A binder for this site on the AMIN domain-containing protein had to cover exposed hydrophobic side chains while accommodating the polar and charged groups around them. The surface was built from strands and flanking loops, with leucine, methionine and isoleucine lying close to serine, asparagine, aspartate and arginine.

Target sequence: MIIRSATAVIAVIATATAHAGAPDEPFRVQSDTPIAEVFIGNSIGWLVSVRDDRRVVTVMRNARYATATNMIFVTPGGLATYDIARDGRVELDTDRRIMPNNGTLELAPVRVSVLEFPGEVKRVEWTRPLALQVQAVIDHRYVALKYAPMIGGPTTSGPRRLTVTTDSGKYSFNLVAGTDGAPVYRISEGN

Starting minibinder, 65 residues: MKKFKKHAERQLAYQQQRVIDLKKQLREAKRKGSDPELIAYIQYEVDVSKLKVEMLKDVLAYLNQ

Predicted starting complex, target first:
Amino acid sequence: MIIRSATAVIAVIATATAHAGAPDEPFRVQSDTPIAEVFIGNSIGWLVSVRDDRRVVTVMRNARYATATNMIFVTPGGLATYDIARDGRVELDTDRRIMPNNGTLELAPVRVSVLEFPGEVKRVEWTRPLALQVQAVIDHRYVALKYAPMIGGPTTSGPRRLTVTTDSGKYSFNLVAGTDGAPVYRISEGN
Amino acid sequence: MKKFKKHAERQLAYQQQRVIDLKKQLREAKRKGSDPELIAYIQYEVDVSKLKVEMLKDVLAYLNQ
């Protein structure tokens, strides 16, 4: 039986509706290709689990801690990126930004950004770990970054310097906190 | 749904153990007189893991209705 609203804002194959202010029935986000990894910007307010078939991510909002956030799937075709509104509406986010070596990376609170390198990541280093969570991912071409003040905090300060060593070169970035961080930064050596 | 509940249960157990382990690391760092920024980082990780425990308890309370 299909009970879900046909007009709910769903940016993926599966349709789900969520209501602010109450625990919700978990909803699903489908992928046409196998999901190797899922990142969620606010992992305190949103529980995510990849189903055994690697084609479905189940998402459950906890209204006490949920904020608007984002979610990123690693797939064979690249990164699938979604905005999640506080009420659980899911929409595609196709923002992709080119980031040169020595550029300034803006990271938004309670969101995740993925850096896509032209080569395999060998080492990641940073100077201010208090505000930054870093995870190297499958195929080692991706580095996921979460700049996350505590939920409910107004703090916007972030780490200052990130250095990534790859088999194609060494890259450094100045990290800043802001409200306009992109879900994906494609790293270039320039033209 | 049963697999999602088991995932939540597994994550709760993991986060509860992580809080214990991080508190142990915090005590050790303080005892050694470690860099204050490292101590603050470990304290932040404790606080985050404690919030995840509370979120997972809320999730499981909902799923057990």

Every structure here was modelled, and every binding outcome was predicted from those models rather than measured. The binder met the target with two helices. Each candidate made one edit to the current lead, initially the starting design, and replaced it only if predicted to bind better.

The first candidate carried L56->V in helix 2, where the leucine rested against target L47. The substitution was neutral for predicted affinity. Valine kept no steady target contact, suggesting that this touch on L47 was dispensable, at least with a branched aliphatic side chain in place.

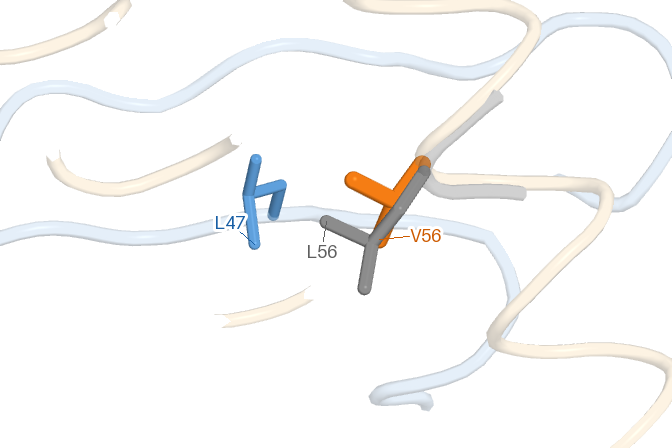
L56->V near target L47, with the old side chain gray, the new one orange and the target's residues blue. Each close-up shows one of several predicted models, with close polar atoms joined by dashes; the text follows the consensus of the predictions, so the two can differ.

D58->W replaced a helix 2 aspartate that hydrogen-bonded to target N62 and formed a salt bridge with target R64. This variant was predicted to bind worse. It could not be placed reliably on the target, but trading a small polar partner for a bulky ring was a plausible cost.

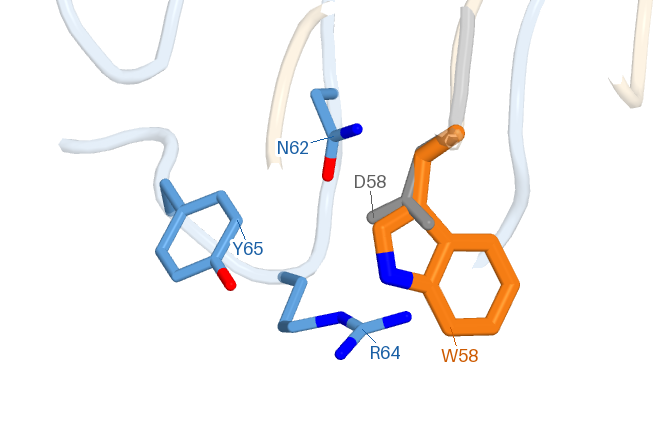
D58->W laid onto the earlier design's pose, with target N62, R64 and Y65.

K52->D reversed the charge of a helix 2 lysine that hydrogen-bonded to target S43 and lay against both S43 and I44. Predicted binding dropped. No dependable pose emerged; aspartate was probably too short to reproduce either the polar reach or the hydrocarbon contact of lysine.

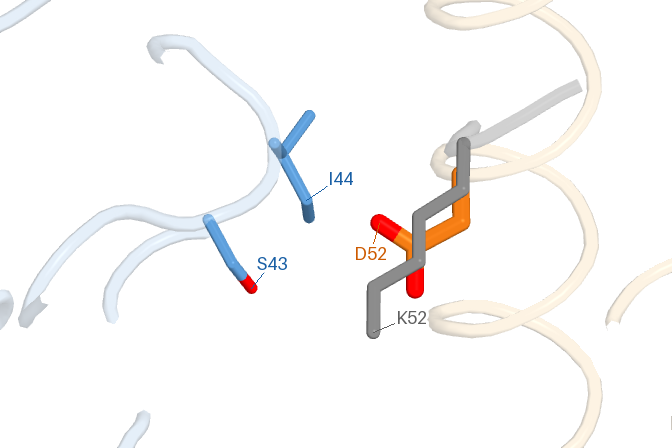
K52->D beside target S43 and I44.

F4->Y added a hydroxyl to the helix 1 ring nestled among target P26, L47, S49, T58 and M60. The computed call was much weaker binding than the current lead. The variant's placement was uncertain, but the pocket may have offered the hydroxyl neither room nor a partner.

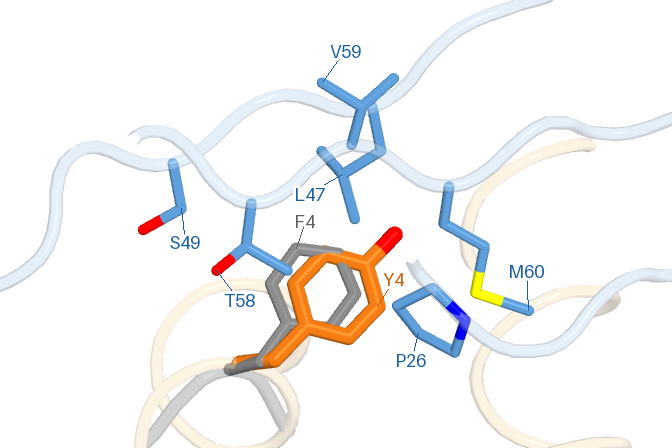
F4->Y overlaid on the earlier pose, with target P26, L47, S49, T58 and M60.

M55->Y changed a helix 2 methionine in contact with target I44, L47, N62 and Y65. Carrying it, the binder was severely impaired in predicted binding. The model settled on no clear arrangement, perhaps because a rigid ring could not follow a space that flexible methionine had filled.

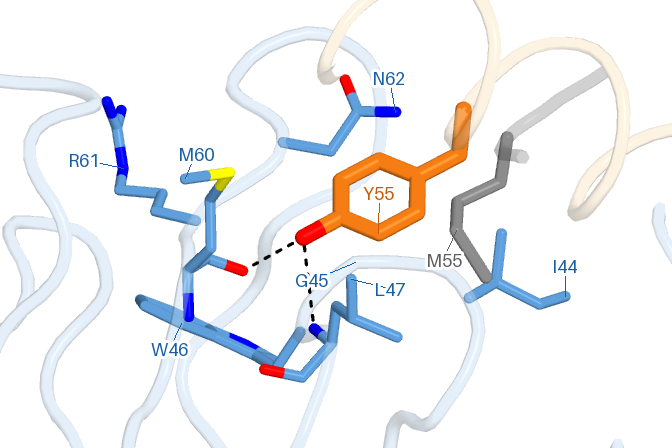
M55->Y among target residues including I44, L47, M60 and N62.

L56->K put a charge where the binder's leucine met target L47. This candidate was predicted to perform far worse than the current lead, and its contacts could not be trusted. Since valine had been tolerated, the likely trouble was a charged group in a nonpolar setting.

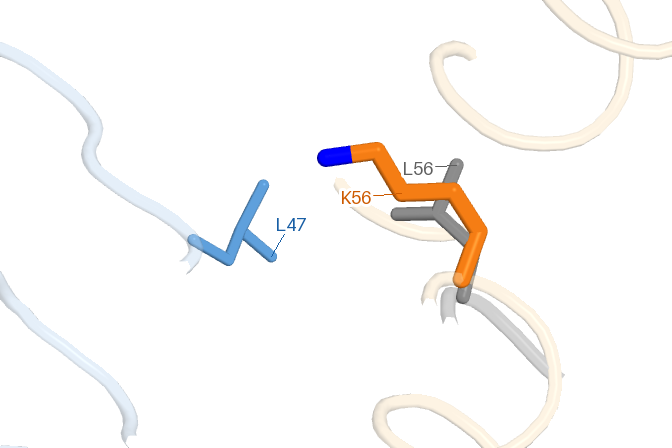
L56->K superimposed on the earlier pose, near target L47.

D58->F exchanged the binder's carboxylate partner for target N62 and R64 for a phenyl ring. The substitution reduced predicted affinity. Phenylalanine only grazed N62, and binder M55 lost target Y65. New packing of binder K3 on target D52, and of binder Y44 on target G153 and P154, apparently failed to offset the missing polar bonds.

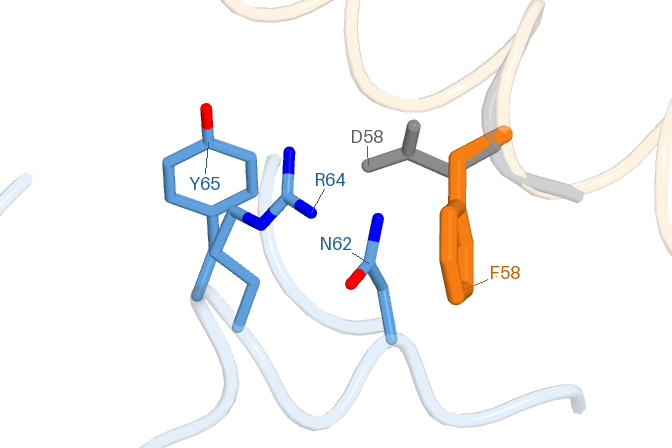
D58->F with target N62, R64 and Y65.

F4->Q placed an amide where the binder's ring had sat in the pocket around target L47 and M60. The variant was expected to bind far worse. No reliable complex was obtained, and glutamine presumably lacked the broad nonpolar face needed to cover those residues.

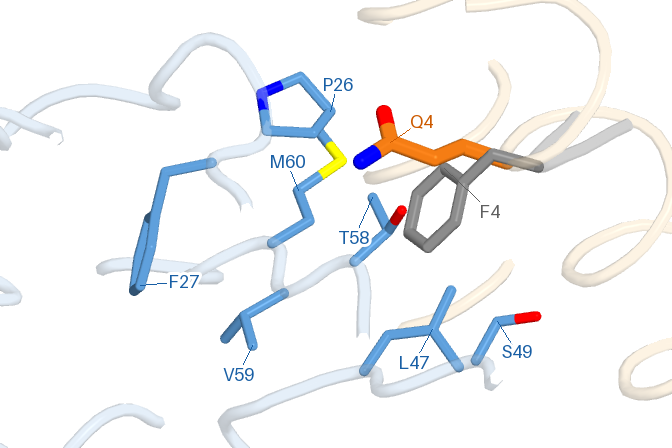
F4->Q laid onto the earlier pose, with target residues including P26, L47, S49 and M60.

V59->K altered a helix 2 valine that leaned on target L47 and M60. Modelled binding fell sharply. The pose was unresolved, though a long, charged side chain seemed a poor match for these two hydrophobic neighbours.

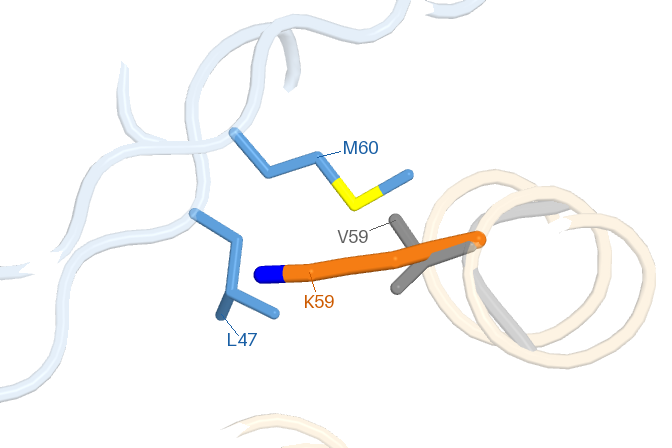
V59->K overlaid on the earlier pose, beside target L47 and M60.

F4->D swapped the binder ring that spanned target P26, L47, S49, T58 and M60 for a short acid. The prediction was greatly weakened binding, again without a trustworthy pose. Together with tyrosine and glutamine, this suggested that the pocket favored a wholly nonpolar occupant.

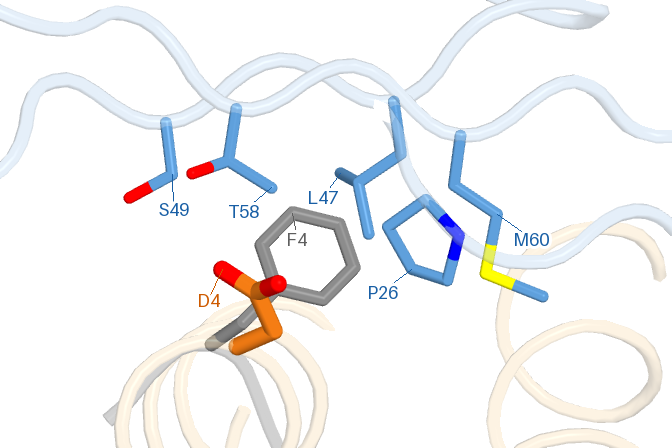
F4->D superimposed on the earlier pose, with target P26, L47, S49, T58 and M60.

A8->Y enlarged a helix 1 alanine that only brushed target L47. With this edit, the binder was heavily impaired in computed binding. Its position on the target was uncertain; the light contact of alanine may have marked a narrow gap with no room for a ring.

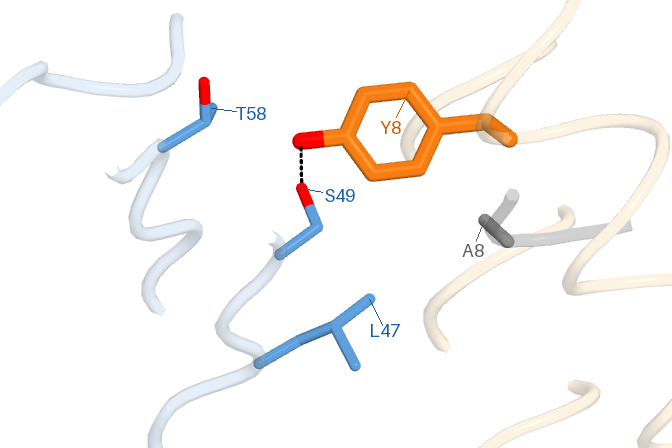
A8->Y near target L47, S49 and T58.

L56->W set an indole in place of the binder leucine adjoining target L47. The candidate performed far worse than the current lead in the prediction and gave no convincing pose. Hydrophobic character alone appeared insufficient here, with size or shape probably mattering too.

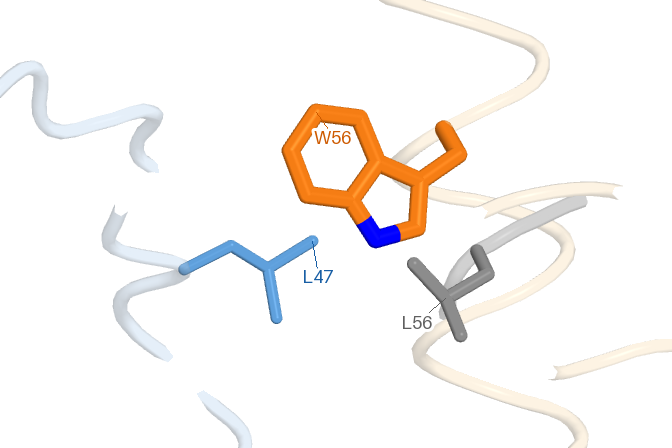
L56->W beside target L47.

E37->D shortened a helix 2 glutamate that made only glancing contact with target R128 and L130. The substitution left predicted affinity about the same and was not kept. Aspartate settled against L130, but that contact at the edge of the site seemed to add little.

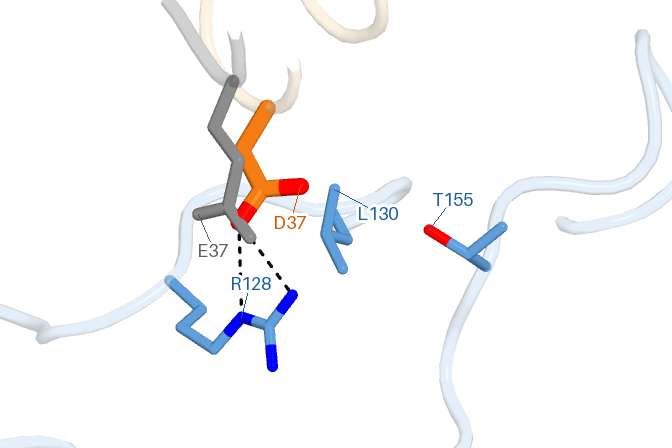
E37->D with target R128, L130 and T155.

L56->A cut the binder side chain touching target L47 down to a methyl group. This variant was predicted to bind far worse and had no well-defined placement. Only valine had stood in for leucine, even without steady target contact, so a medium aliphatic residue here may have supported the binder's own helix packing.

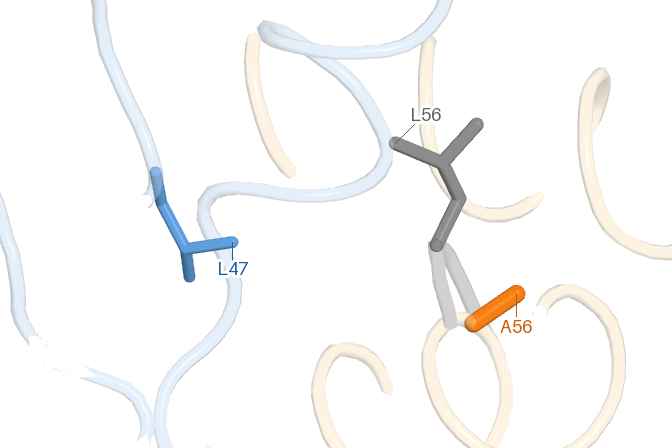
L56->A next to target L47.

K3->E reversed the charge of a helix 1 lysine that formed a salt bridge with target D52. Predicted binding rose, and this candidate became the current lead. Glutamate lay against D52 and hydrogen-bonded to its backbone, although this brought two negative charges close. The new bond may have outweighed the repulsion, but the contacts did not fully explain the gain.

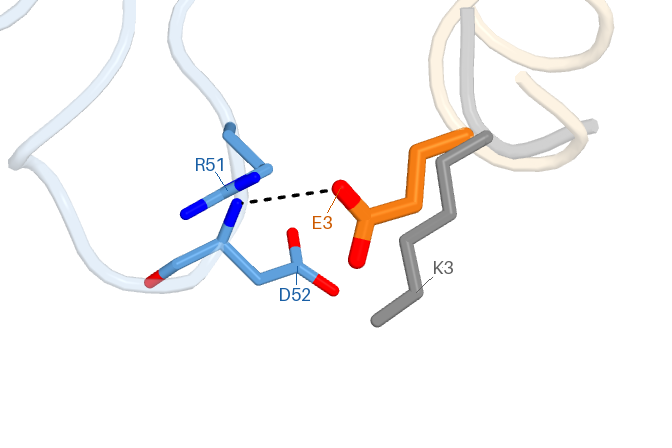
K3->E with target R51 and D52.

M55->Q, made with E3 retained, replaced the binder methionine lying among target I44, L47, N62 and Y65. The computed call was weaker binding than the current lead. Glutamine kept I44, N62 and Y65 but lost L47. Taken with the tyrosine result, this pointed to a need for both flexibility and nonpolar character.

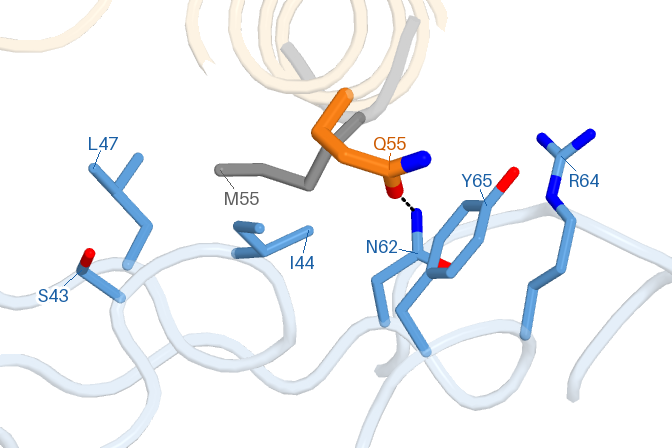
M55->Q among target residues including I44, L47, N62 and Y65.

E54->D shortened a helix 2 glutamate that, in the current lead, only skimmed target R64 and Y65. Carrying it, the binder was essentially unchanged in predicted binding, so E54 stayed. Aspartate scarcely reached Y65. Binder Y44 and D47 picked up target M150, and binder L63 met target M60, without evident benefit.

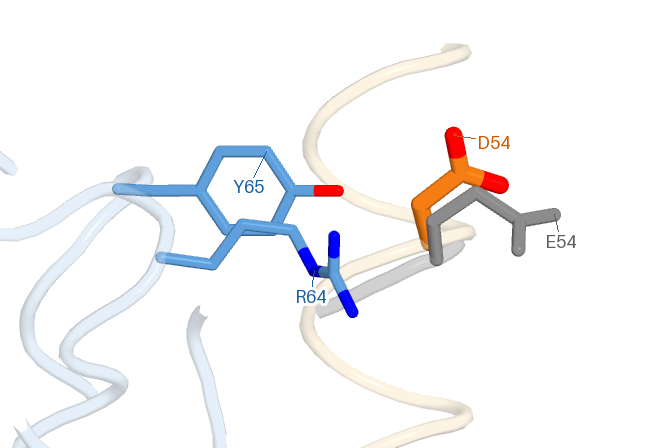
E54->D near target R64 and Y65.

V59->A trimmed the binder valine resting on target L47 and M60. This candidate was predicted to perform far better than the current lead and replaced it. Alanine only lightly touched target P23, L47 and M60. Elsewhere, binder E54 gained a hydrogen bond to target Y65 and binder L63 reached target M60, while binder H7 lost its packing on target L47 and binder D58 lost its salt bridge to target R64. The smaller side chain may have let the helix seat more favorably, which would also fit the poor result with lysine.

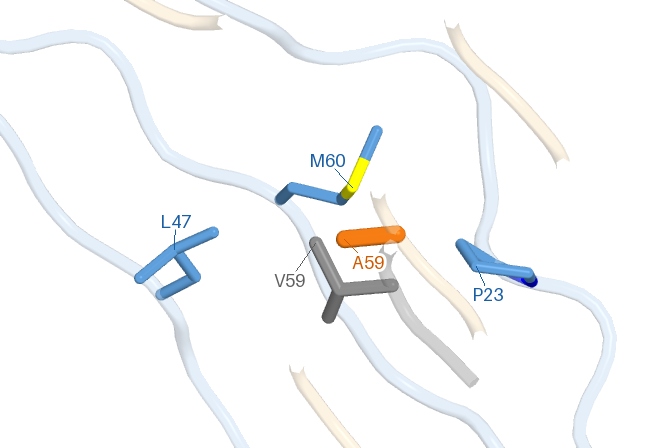
V59->A with target P23, L47 and M60.

The best design overall combined K3->E and V59->A. It was predicted to bind far better than the starting design, and its interface was modelled with confidence.

Final sequence: MKEFKKHAERQLAYQQQRVIDLKKQLREAKRKGSDPELIAYIQYEVDVSKLKVEMLKDALAYLNQ

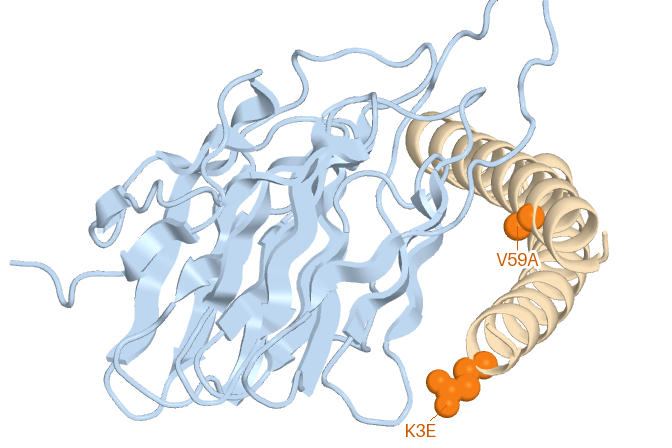
The whole final complex, with the target pale blue, the binder pale orange and the side chains changed by K3->E and V59->A as orange spheres.

The predictions favored a closely fitted nonpolar core over target I44, L47 and M60. On the binder, that meant phenylalanine at position 4, flexible methionine at 55, leucine or valine at 56, and small alanine at both 8 and 59.

Around that core, they favored binder K52 reaching target S43, binder D58 bonding to target N62, and binder E3 meeting the backbone of target D52. Binder H7 and Y62 also hydrogen-bonded to the target, at the V48 backbone and E25 respectively, though neither was tested by an edit. Binder positions 37 and 54 accepted either acid.

The changes to avoid, by these predictions, were polar groups at binder position 4, glutamine at 55, lysine at 56 or 59, aspartate at 52, alanine at 56, and aromatic rings at 8, 55, 56 or 58. The modelled site appeared to reward side chains sized to the available space, and added bulk did not help anywhere it was tried.